Side-chain swaps in a minibinder against Spo0A

The target was a sporulation initiation factor Spo0A C-terminal domain-containing protein from Bacillota.

Target sequence: MQKTISDYLLSLGFIPNKCGYRYVFDLIYLATSGKEILPLKYVGYAEIAKKYKKTVDTVEKDVQNAISAAWLKGDVDALYNEFGETIDMKKGKPGNKQFIMTAAASILSKNKN

Starting binder sequence: MSIKERIKELEERLSYLENEFFKTDKESFAAGGKSPALEARTRSLLRESKRVRRELQEAKAQQ

Co-folded model of the target and the binder:
Amino acid sequence: MQKTISDYLLSLGFIPNKCGYRYVFDLIYLATSGKEILPLKYVGYAEIAKKYKKTVDTVEKDVQNAISAAWLKGDVDALYNEFGETIDMKKGKPGNKQFIMTAAASILSKNKN
Amino acid sequence: MSIKERIKELEERLSYLENEFFKTDKESFAAGGKSPALEARTRSLLRESKRVRRELQEAKAQQ
């Protein structure tokens, strides 16, 4: 599972040496493990903030920055193929919740270790 | 305009657009996604940044 998540994120253009990558990774891992992470502000981000001794606001901002950076610098075709059906094209990129939950669902459907 | 001057111009424009994208995206996020103007500007900055990055890659390939 951990390698599956890391390969997924790297293929979309995430930068692994940033804190936001780690938080996104851990949120996807929790979701794929059947843990409830919604609503993110009170559950998922709180769990991550506790683990890394950060504030919920810091975790939320770092997650948002990591997703935005991947969209800015990532492979347009890979991102569109993965999210094009579920993303509001008016917005051009997913929100934090939409990305994490879509990624978790996609990984679960593909993960047949 | 020389290819070197064009590359420098594209690099400067890309830097500007990327900084504006992150600034506007953070403002849109702080607004809870309820500002259509900020969402439209974020989308436009994303689109233009990708276009300029492609032009930069093409210009560098011509060196």

All structures and binding outcomes described here were predicted by computation, and none was measured in an assay.

As long as D25A/S49T was included, the binder was predicted to underperform the starting design. The swaps removed a carboxylate from its first helix and added a methyl group to its second. Neither design had a reliable placement on the target, so contacts could not explain the loss. The starting design remained the current lead.

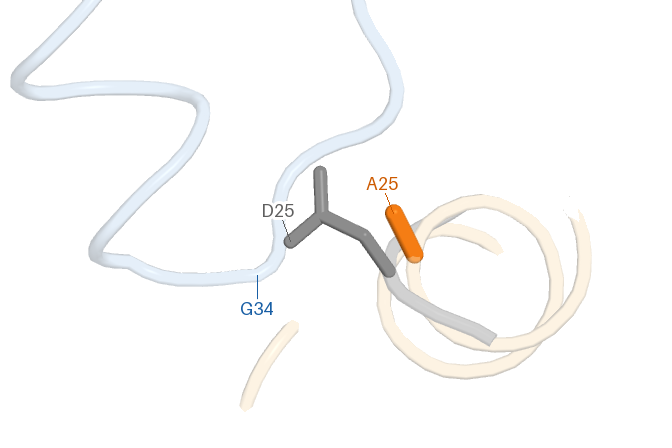
D25A near target Gly34, with the old binder laid onto the new pose, the old side chain in gray, the new one in orange and the target in blue. The close-ups each come from a single predicted structure, whose polar contacts are dashed; the description keeps to bonds found in a majority of the models.

Where D25Y was made, predicted affinity slipped. This variant, with an aromatic ring replacing the small acid, also lacked a settled position, leaving the cause unclear. The binder kept Asp25.

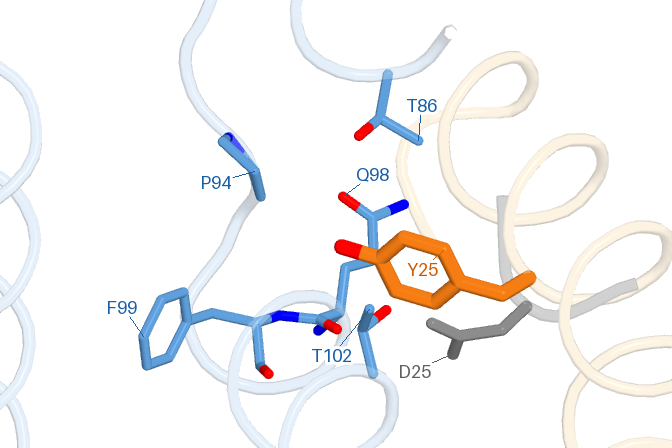
D25Y near target Pro94, Gln98 and Phe99, with the old binder laid onto the new pose.

Consider F22W, which improved predicted binding. The binder now adopted a definite pose, with Trp22 of its first helix resting against target Ser68, Ala69 and Leu72. The larger ring probably covered this patch of small and nonpolar side chains better than phenylalanine had. The variant became the current lead.

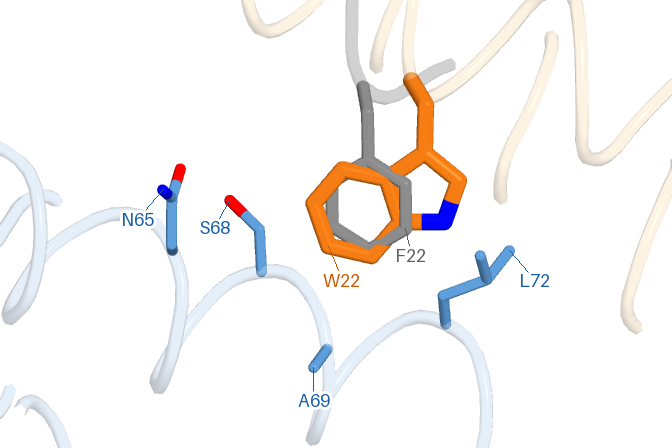
F22W beside target Asn65, Ser68, Ala69 and Leu72.

The binder bearing D25H fell far behind the current lead in the predictions and was dropped. Its Asp25 had made a hydrogen bond to target Ser68 and a salt bridge to target Lys93. Histidine, bulkier and without the negative charge, presumably could not take over that role, and the pose became uncertain.

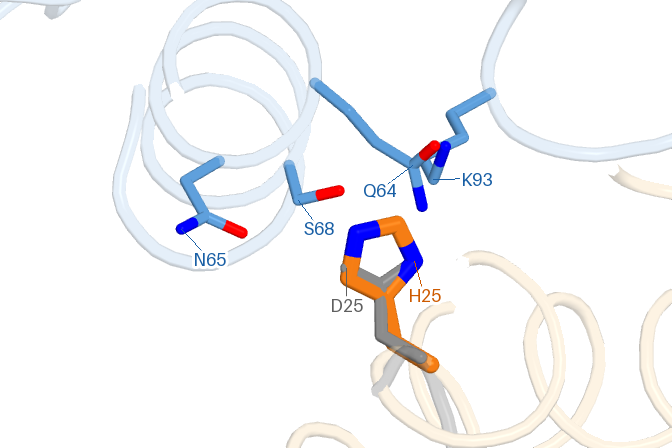
D25H overlaid on the earlier pose, with target Gln64, Ser68 and Lys93.

With K50I/R53L included, the binder was expected to bind far more weakly than the current lead. On its second helix, Lys50 had hydrogen-bonded to the backbone of target Trp71 and leaned on target Val76, while Arg53 had lain against target Lys73. The variant had no dependable placement and was set aside. Losing side chains able to donate hydrogen bonds may have mattered, though the swaps could not be judged separately.

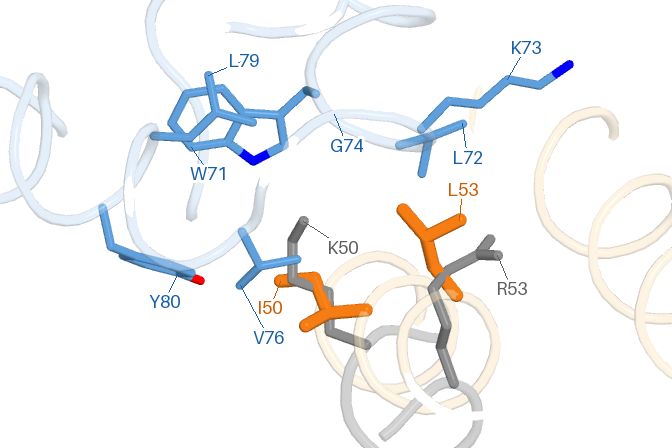
K50I/R53L near target Trp71, Lys73, Gly74 and Val76.

Where F21L/T42Q was made, computed affinity fell steeply, and the current lead stayed. Binder Phe21, on the first helix, had covered target Ser68 and Leu72, whereas binder Thr42, on the second, had no lasting contact. The lost ring was therefore the likelier cause, but the variant gave no trustworthy structure to check.

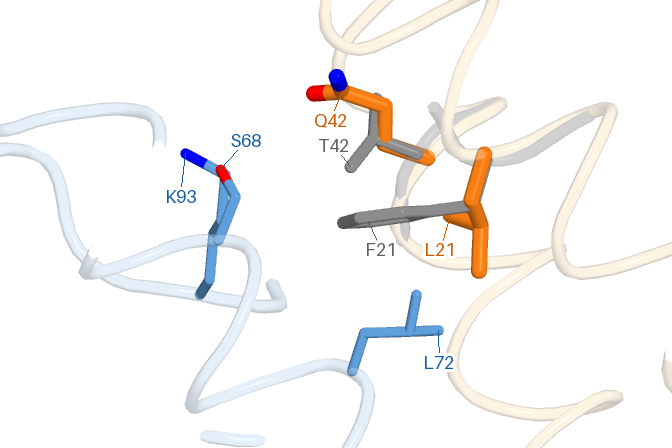
F21L/T42Q overlaid on the earlier pose, with target Ser68, Leu72 and Lys93.

Next came E39K/K50Y, which strengthened modelled binding and was carried forward. Binder position 39, on the second helix, made no consistent contact with either charge. Binder Tyr50, like the lysine before it, bonded to the backbone of target Trp71 and met target Val76. Elsewhere, binder Phe21 gained contact with target Lys93, and binder Arg53 a hydrogen bond to the backbone of target Gly74. Tyrosine may have offered a stiffer hydrogen-bond donor with more nonpolar surface, although the charge reversal could also have contributed.

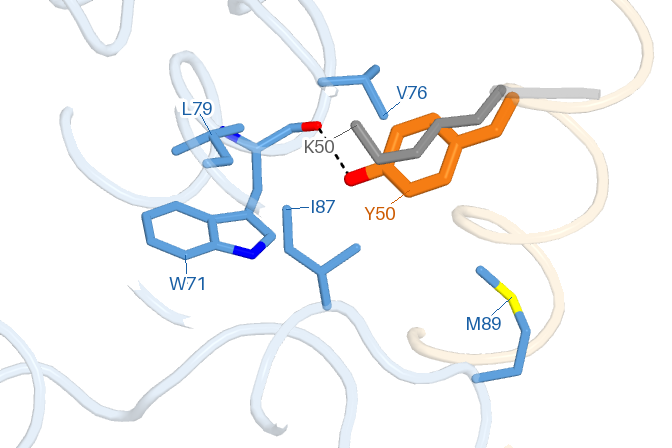
K50Y among target Trp71, Val76, Leu79, Ile87 and Met89.

The binder bearing D25Y, now on this newer background, was predicted to underperform the current lead badly. Its Asp25 had hydrogen-bonded to target Gln64 and Ser68 and paired with target Lys93. A large neutral ring seemed ill suited to that polar site. No clear binding arrangement emerged, and the swap was discarded.

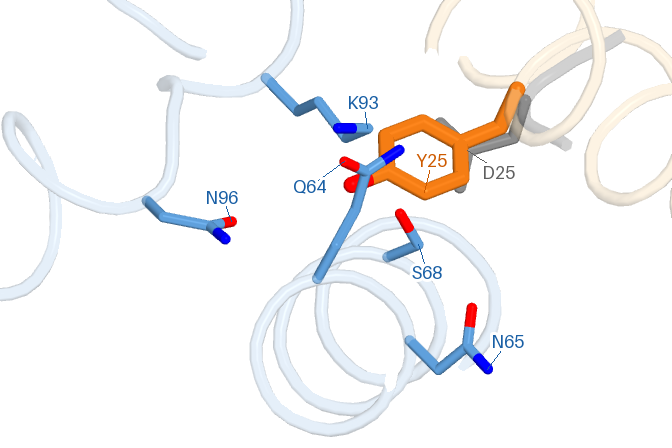
D25Y overlaid on the earlier pose, with target Gln64, Ser68 and Lys93.

As long as R43A was included, the binder was expected to outbind the current lead, and the swap was kept. Arg43, on the binder's second helix, had bonded to the backbone of target Lys90 and lain along the target loop from Lys90 to Gly92. Alanine only grazed that loop, so the contacts alone did not explain the gain. Possibly it helped to remove a flexible positive side chain from a lysine-rich neighborhood.

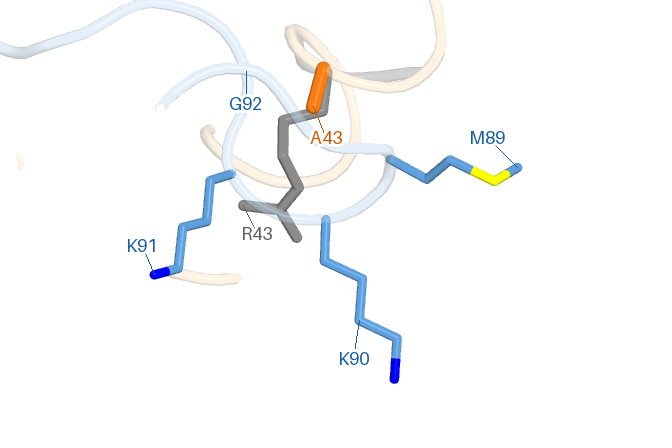
R43A beside target Met89, Lys90, Lys91 and Gly92.

Where F21V/F29V was made, predicted affinity plunged. On the binder's first helix, Phe21 had contacted target Ser68, Leu72 and Lys93, and Phe29 had contacted target Glu60, Lys61 and Gln64. Valine has less reach and is less favorable in a helix, either of which might explain why the pose was no longer defined. Neither swap could be blamed alone, and neither was kept.

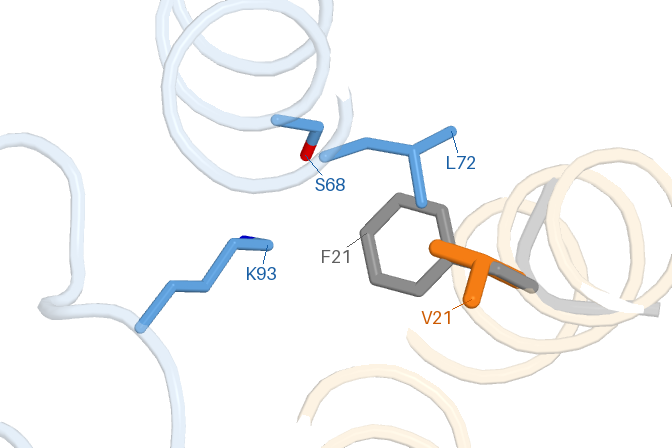
F21V overlaid on the earlier pose, with target Ser68, Leu72 and Lys93.

Consider R53E, which worsened computed binding and was left behind. Binder Arg53 had hydrogen-bonded to the backbones of target Leu72 and Gly74 while resting on target Lys73. Glutamate held no stable contact, probably because a shorter, negative side chain cannot donate hydrogen bonds to backbone carbonyls.

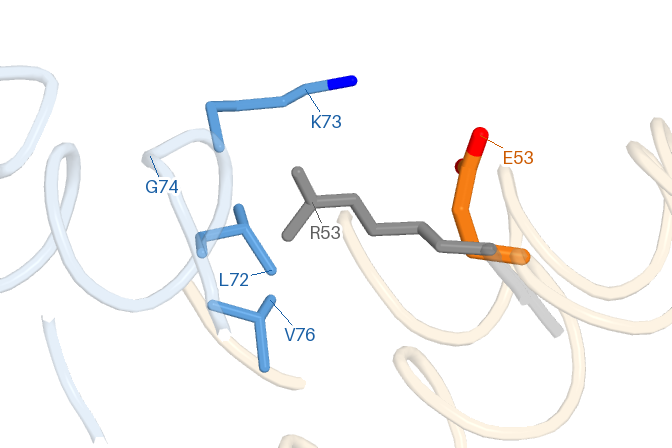
R53E near target Leu72, Lys73 and Gly74.

The binder bearing T42I/S49N outperformed the current lead in the predictions and replaced it. Its Ile42 brushed target Lys93, where threonine had made no regular contact, and its Asn49 touched target Leu72 as lightly as serine had. Binder Leu46, between them on the second helix, gained contact with target Gly92. The helix may have settled differently, but neither swap could be singled out.

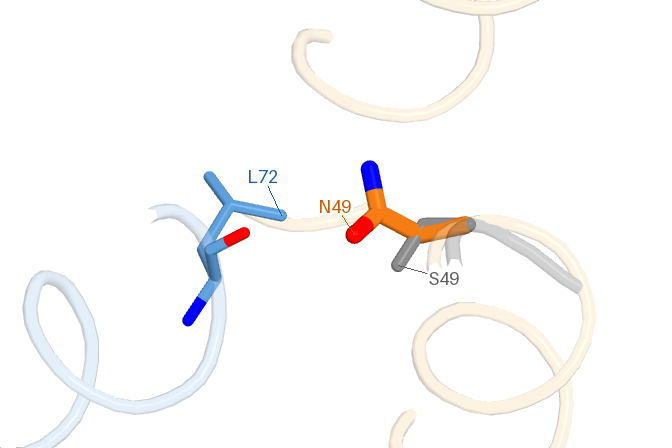
S49N beside target Leu72.

With E18W included, the binder was predicted to trail the current lead, which was retained. Glu18, on the binder's first helix, had rested on target Leu72 and formed a salt bridge with target Lys73. Tryptophan touched both, plus target Ala69, but gave up the charge pair. Binder Asp25 lost its bonds to target Ser68 and Lys93 and paired with target Lys61, while binder Phe21 parted from target Lys93. New contacts from binder Trp22 to target Asn65 and binder Leu46 to target Lys93 apparently did not compensate.

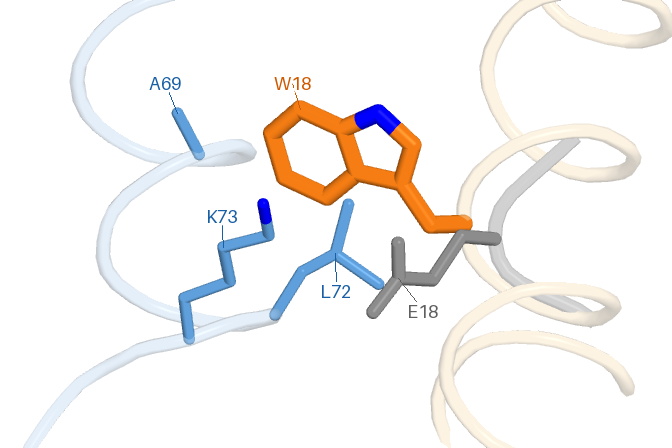
E18W beside target Ala69, Leu72 and Lys73.

Where F21I/R47W was made, modelled affinity dropped sharply, and the variant was rejected. The binder lost both the Phe21 ring over target Ser68, Leu72 and Lys93 and the second-helix Arg47 that had bonded to the backbone of target Lys90. With no credible placement for the variant, either swap could have been responsible.

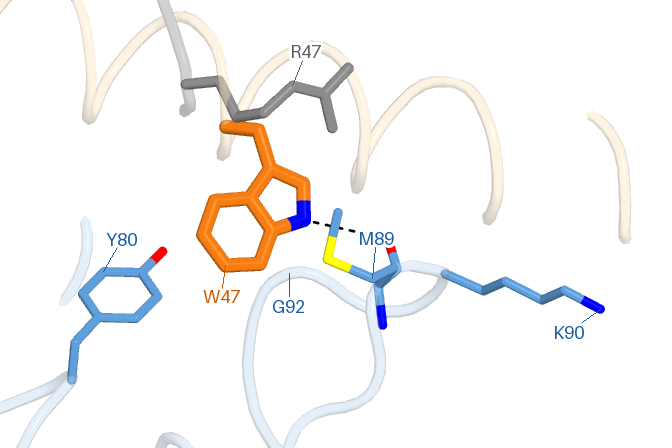
R47W near target Tyr80, Met89, Lys90 and Gly92.

Take D25A, which greatly weakened predicted binding and was not adopted. Binder Asp25 had linked target Gln64, Ser68 and Lys93, and with alanine the pose was unresolved. Since a small replacement fared poorly just as histidine and tyrosine had, the missing carboxylate seemed a better explanation than crowding.

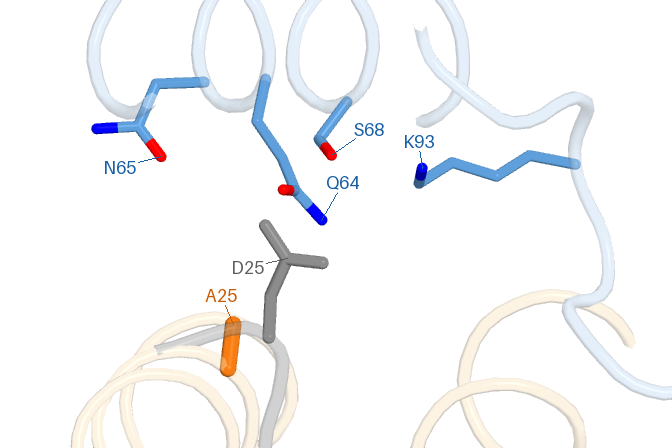
D25A near target Gln64, Asn65, Ser68 and Lys93.

The binder bearing E18D was computed to underperform the current lead, so it kept Glu18. Aspartate preserved the salt bridge to target Lys73 but no longer lay against target Leu72. Together with the tryptophan result, this suggested that the position needed both the negative charge and glutamate's extra methylene.

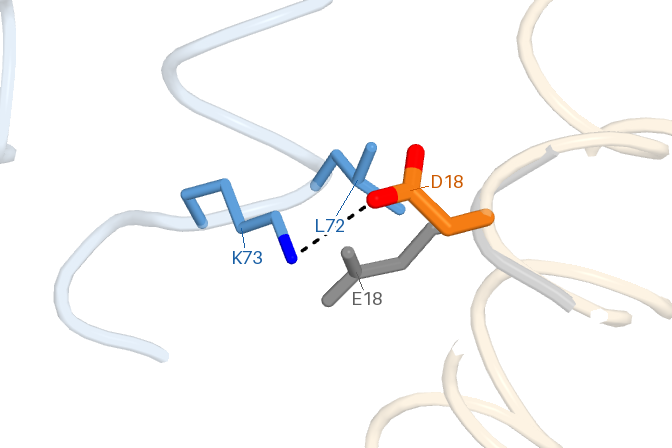
E18D beside target Leu72 and Lys73.

As long as G33N was included, the binder was predicted to outbind the current lead, and this variant took over. Glycine in the binder's loop had made no persistent contact, whereas asparagine hydrogen-bonded to target Gln64. Binder Trp22 also reached target Asn65, and binder Leu46 reached target Lys93. The new amide plausibly secured the edge of the interface.

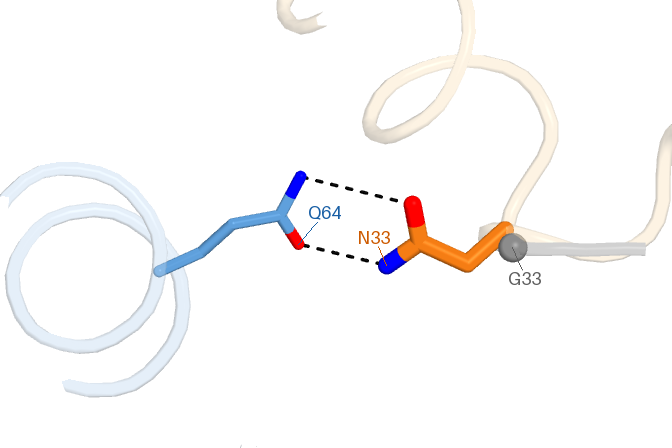
G33N beside target Gln64.

Where E18T/F21M was made, expected affinity fell a long way, and the current lead stood. Binder Thr18 still touched target Leu72 but had no salt bridge to target Lys73. Binder Met21 still met target Ser68 and Leu72 but missed target Lys93. Both losses may have contributed.

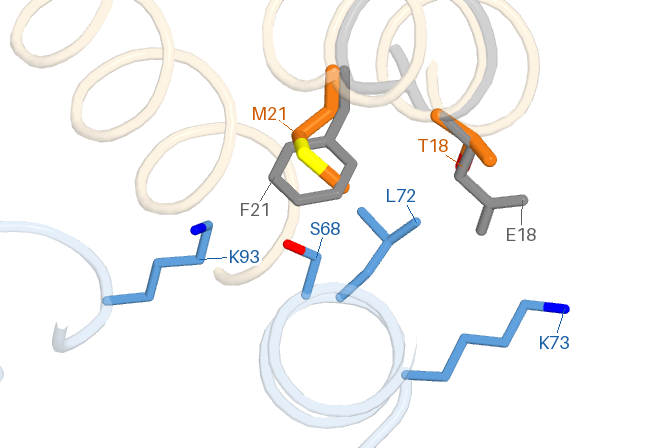
E18T/F21M with target Ser68, Leu72, Lys73 and Lys93.

The best design overall carried F22W/G33N/E39K/T42I/R43A/S49N/K50Y. It was predicted to bind far better than the start, with a confidently modelled interface.

Final binder sequence: MSIKERIKELEERLSYLENEFWKTDKESFAAGNKSPALKARIASLLRENYRVRRELQEAKAQQ

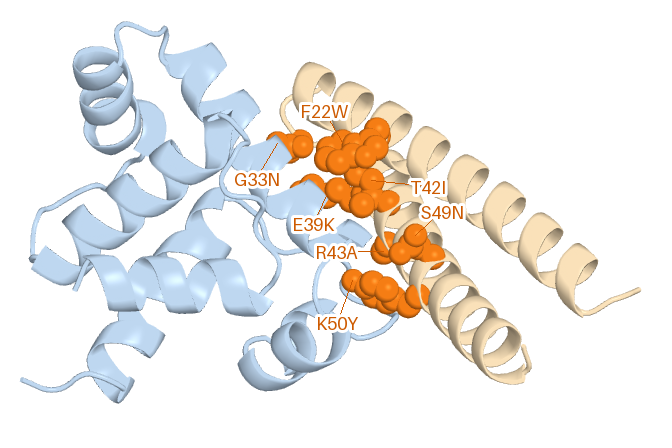
The final complex, with the target in pale blue, the binder in pale orange and side chains that differ from the start as orange spheres.

The predictions favored aromatic side chains on the binder's first helix: Phe21 and Trp22 over target Ser68 and Leu72, and Phe29 against target Glu60, Lys61 and Gln64. Of these positions, only 22 was tested alone. They also favored acids facing target lysines, with binder Asp25 joining target Gln64, Ser68 and Lys93, and binder Glu18 spanning target Leu72 and Lys73.

On the binder's second helix, the favored design placed nonpolar Leu46 against target Trp71, Leu72, Gly92 and Lys93, and offered long hydrogen-bond donors to the target backbone: binder Arg47 to Met89, binder Tyr50 to Trp71, and binder Arg53 to the stretch from Leu72 to Gly74. Alanine was preferred to arginine at binder position 43, beside the target's lysine-rich loop, and asparagine to glycine at binder position 33, within reach of target Gln64. The predictions argued against replacing binder Asp25, shortening or neutralizing its Glu18, or reversing the charge of its Arg53 and, on the evidence of paired swaps only, against trading its phenylalanines at 21 and 29 for nonaromatic side chains.